# Nanobody substitutions against a YCII-related domain

The target is a YCII-related domain-containing protein from Sphingobacterium.

Target sequence: MGKVKNANLGKEIVEHGANNASVGESYDENLAKSLGADDYGMKNYFLVVLKTGENKTTDKEFINTGFRGHMDNMGKLVKDGKLVVAGPFGKNTDQFRGIFILQNLKDMEEAKAVVDTDPAVKAGLLGYSIYPWYGSAALPMYLPYSEKISKAKP

Starting nanobody, numbered sequentially along the chain: QVQLVESGGGLVQAGGTLKLSCAASGSIDDFYSMAWYRQAPGKQRELVASIFDFGYERYADSVKGRFTISKDNAENTLYLRMNSLKPEDTAVYYCKAHEIGVGSGLDYWGQGTQVTVSS

All structures and binding outcomes here come from a prediction model rather than from measurement.

## The CDR1 loop

The binder's Y32 rests against the target's P88. What does Y32→H do?

Result: The modelled interaction gets weaker, so the starting sequence remains the working design. The model cannot place the variant with confidence, leaving its contacts unknown. A smaller, more polar ring probably covers the nonpolar proline less well than tyrosine does.

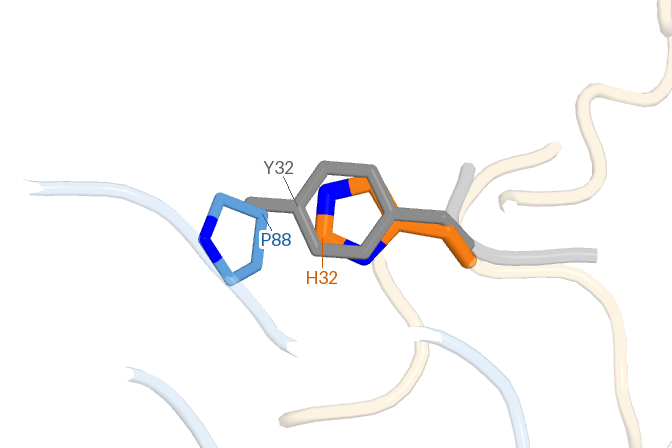
Y32→H beside the target's P88, with the old side chain in gray, the new one in orange and target residues in blue. Each close-up shows one of several predicted models, with close polar atoms joined by dashes; the text goes by what most predictions agree on, which may be fewer bonds.

The binder's D30 lies against the target's K91 and forms a salt bridge with it. How does D30→H compare?

Result: The two designs are about level by the score, and D30 stays. Histidine still touches K91 but loses the salt bridge. This suggests that the charge pair adds little, as is common where water can reach it.

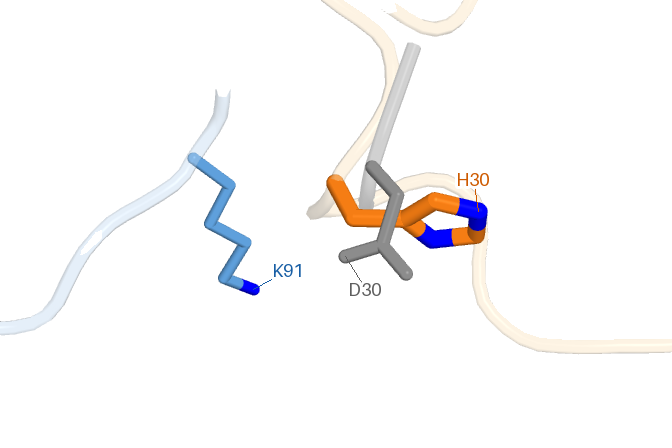
D30→H next to the target's K91.

## Position 104 in CDR3

The binder's S104 has no consistent contact with the target. What follows from S104→G?

Result: The calculation shows no real preference, and the substitution is not kept. Glycine makes no lasting contact either. Elsewhere, the binder's F54 gains contact with the target's R97, while its R58 loses a hydrogen bond to the target's K153 backbone and its I100 leaves the target's F89. These shifts may offset one another or simply matter little.

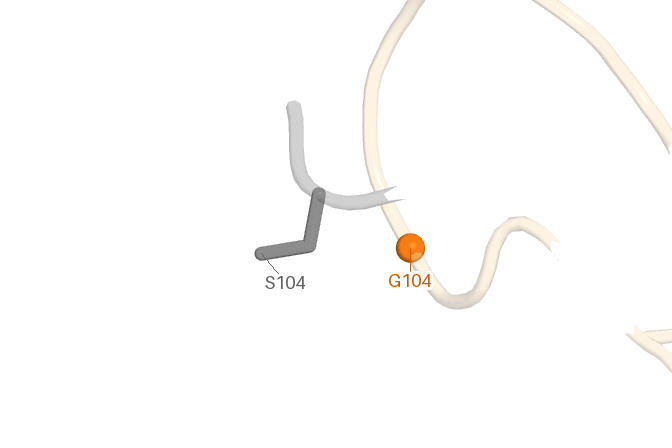
S104→G, with the old binder laid onto the new pose and no target residue near enough to draw.

## Position 56 in CDR2

The binder's Y56 sits against F67, R68 and M71 on a target helix, and hydrogen-bonds to R68. What happens with Y56→W?

Result: The calculation strongly disfavors it, and no reliable binding arrangement emerges. Tryptophan is still aromatic, but it is bulkier and lacks the hydroxyl, so the site may require a particular shape as well as a ring.

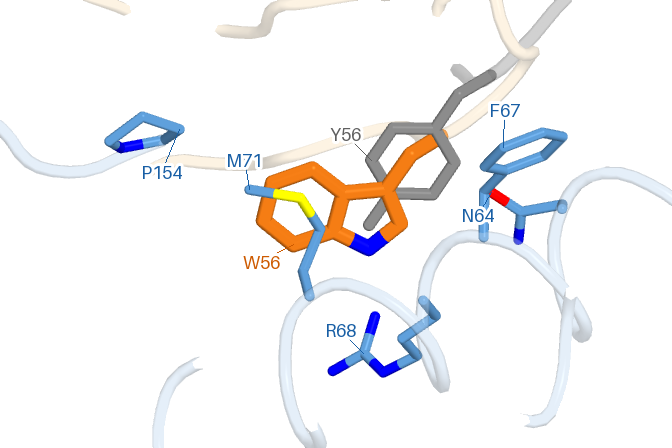
Y56→W with the target's N64, F67, R68, M71 and P154.

Serine offers a hydroxyl on a much shorter side chain. How does Y56→S fare against the same helix residues?

Result: This design is far inferior by the score, and its position on the target is uncertain. A hydroxyl so near the backbone probably cannot reach where tyrosine's does, and nothing replaces the ring against the target's F67 and M71.

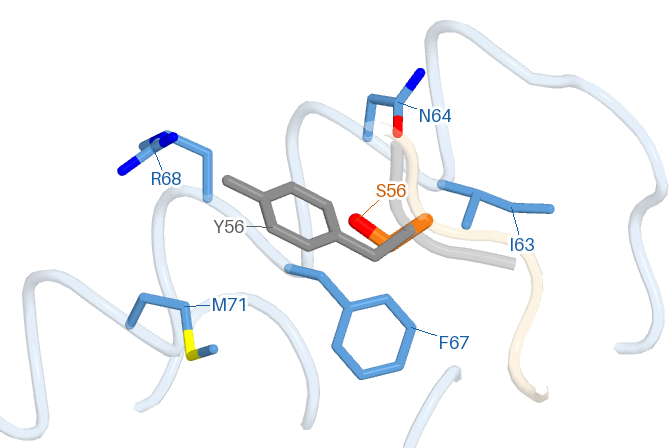
Y56→S laid onto the earlier design's pose, with the target's I63, N64, F67, R68 and M71.

Y56→G removes the side chain that meets the target's F67, R68 and M71. What is the effect?

Result: The substitution is predicted to destabilize the complex greatly, and the model settles on no dependable pose. Lost packing is the likely cause, perhaps compounded by a more flexible loop. The working design keeps Y56.

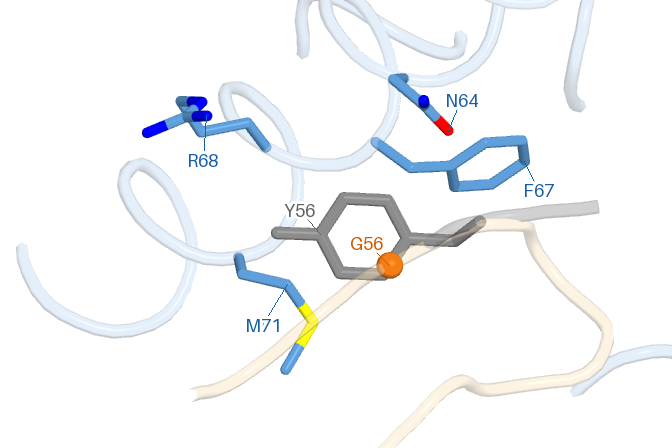
Y56→G with the target's N64, F67, R68 and M71.

## Across CDR3 and CDR2

The binder's E99, in CDR3, does not regularly touch the target. What does reversing its charge with E99→K do?

Result: The modelled interaction is essentially unchanged, and E99 stays. Lysine finds no steady partner either, which probably explains why the sign of the charge matters so little here.

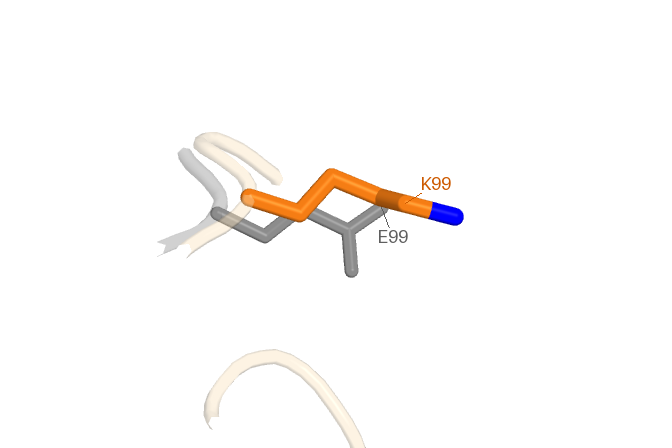
E99→K, with no target residue close enough to show.

In CDR2, the binder's F54 leans on the target's F67. How does F54→N compare?

Result: The modelled interaction gets much weaker, and the substitution is dropped. The variant cannot be positioned reliably. A small polar amide is presumably a poor replacement for a ring that buries nonpolar surface against another ring.

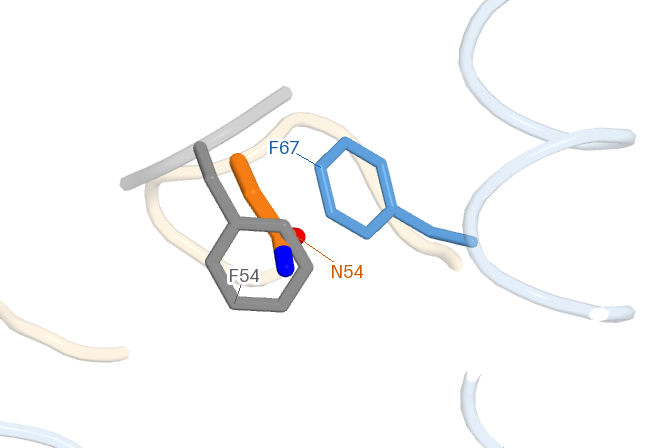
F54→N beside the target's F67.

In CDR3, the binder's I100 lies along the target's P88, F89 and G90, where a strand gives way to a loop. What comes of I100→E?

Result: It is heavily disfavored by the calculation, with no trustworthy pose, so I100 remains. Glutamate would probably have to shed water against a largely nonpolar surface, a cost that isoleucine avoids.

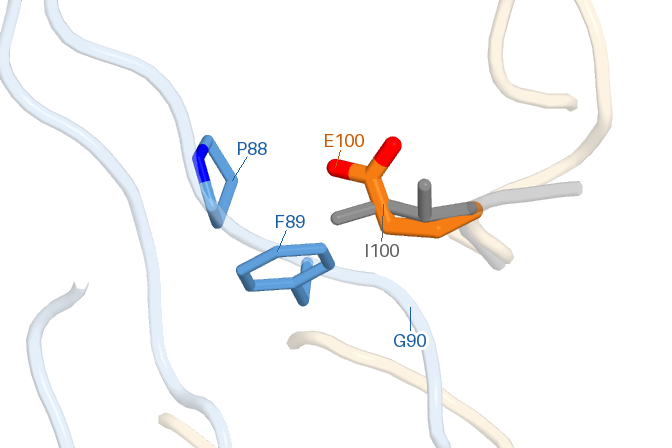
I100→E with the target's P88, F89 and G90.

The binder's G55, between the aromatic residues of CDR2, only grazes the target's I63 and N64. What does adding a methyl group with G55→A do?

Result: The design is inferior by the score and is set aside. Alanine brushes the same residues, so the contacts do not explain the loss. Glycine may permit a backbone turn that positions the neighboring F54 and Y56.

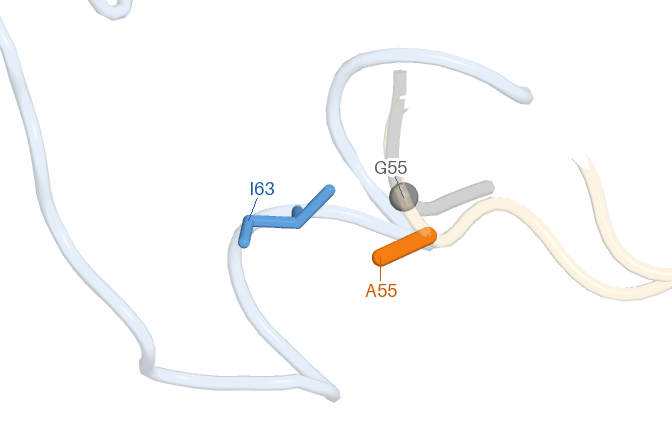
G55→A near the target's I63.

The binder's H98, in CDR3, makes no persistent contact with the target. How does H98→F fare?

Result: The substitution is predicted to stabilize the complex and enters the working design. F98 packs against P154, the last residue of the target chain, although the binder's R58 loses its hydrogen bond to the target's K153 backbone. The new contact between a nonpolar ring and proline plausibly outweighs that loss.

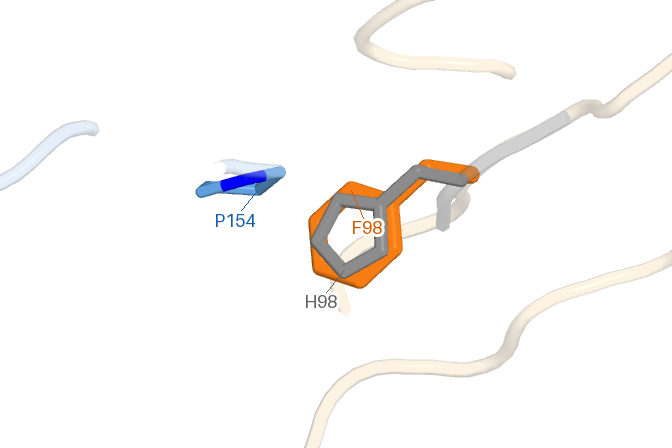
H98→F beside the target's P154.

## CDR2 along the helix and the target's tail

The binder's E57 forms a salt bridge with the target's K60 and a backbone hydrogen bond to its N64. With F98 in place, what does E57→W do?

Result: The modelled interaction gets stronger, and the working design now carries H98→F + E57→W. The salt bridge is gone, but tryptophan spreads across the target's K60, E61 and N64 and keeps the backbone bond. The binder's F54 loses a contact it had in the preceding working design, with the target's M71. Even polar side chains have nonpolar stems, and covering them with a broad ring appears to be worth more than the charge pair.

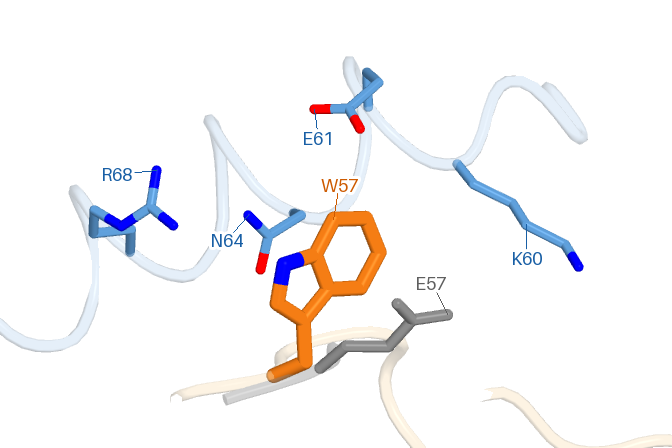
E57→W with the target's K60, E61, N64 and R68.

In the working design, the binder's R58 presses against the target's K153, bringing positive charges close together. What is the effect of R58→I?

Result: The calculation favors it, making the working design H98→F + E57→W + R58→I. Isoleucine has no steady contact with the target, so the gain probably comes from relieving repulsion.

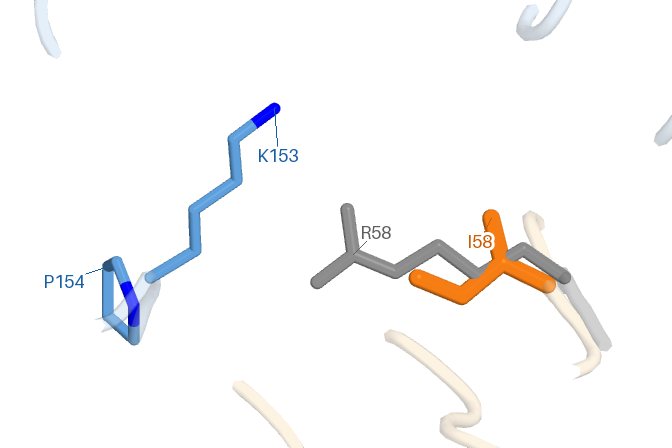
R58→I near the target's K153 and P154.

The binder's Y56 still packs against the target's F67, R68 and M71, now without its hydrogen bond. How does Y56→D compare?

Result: The complex is predicted to be much less stable, and Y56 is retained. Aspartate touches the target's R68, forms a salt bridge with it and hydrogen-bonds to N64, but leaves F67 and M71. The binder's W57 also loses its packing on the target's K60 and E61, along with its backbone bond to N64. As with the other replacements here, tyrosine's fit seems hard to reproduce, and it may also hold its neighbor in place.

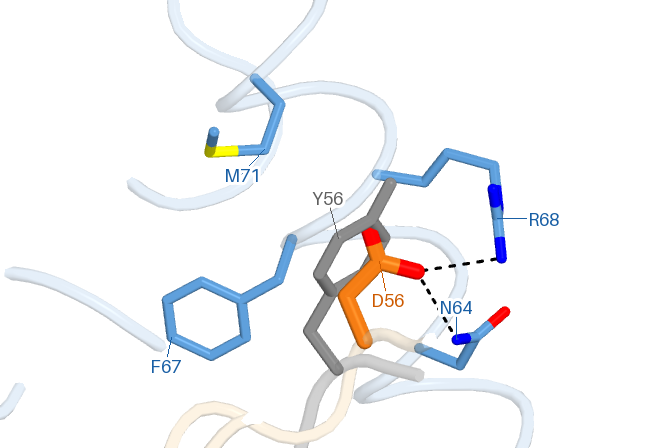
Y56→D with the target's N64, F67, R68 and M71.

The binder's W57 covers the target's K60, E61 and N64, with a backbone hydrogen bond to N64. What happens with W57→L?

Result: The modelled interaction gets weaker, so W57 stays. Leucine keeps the backbone bond and the packing on N64 but no longer reaches K60 or E61. Tryptophan's advantage therefore seems to depend on its breadth as well as its nonpolar character.

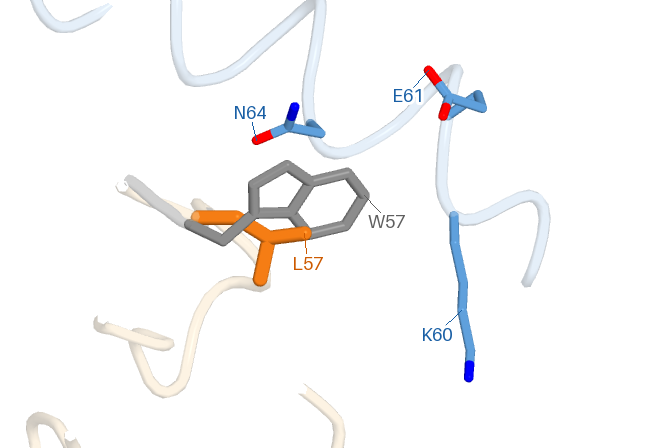
W57→L with the target's K60, E61 and N64.

## What the target wants from a binder

The best design is E57→W + R58→I + H98→F. It is far superior to the start by the score, though its predicted interface is only moderately confident.

Final sequence: QVQLVESGGGLVQAGGTLKLSCAASGSIDDFYSMAWYRQAPGKQRELVASIFDFGYWIYADSVKGRFTISKDNAENTLYLRMNSLKPEDTAVYYCKAFEIGVGSGLDYWGQGTQVTVSS

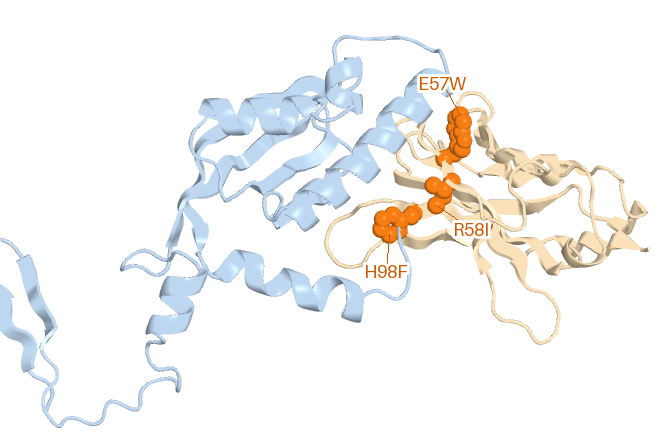
The whole final complex, with the target in pale blue, the binder in pale orange and the side chains that differ from the start as orange spheres.

The predictions favor aromatic CDR2 side chains along the target's helix: F54 against F67, Y56 against F67, R68 and M71, and the broad W57 across K60, E61 and N64. They also prefer glycine to alanine at binder position 55.

Around the target's prolines, they favor rings and nonpolar side chains. In the final model, the binder's Y32 meets P88 and P154, its F98 meets P154, and its I100 meets P88 and G90. An uncharged residue such as isoleucine is preferred at binder position 58, near the target's K153. The substitutions tried at binder positions 30, 99 and 104 make little difference.

The calculations argue against smaller or more polar residues at binder positions 32, 54 and 100, against every tested replacement of Y56, and against shrinking W57 to leucine. Overall, they favor well-fitted packing over salt bridges on this surface.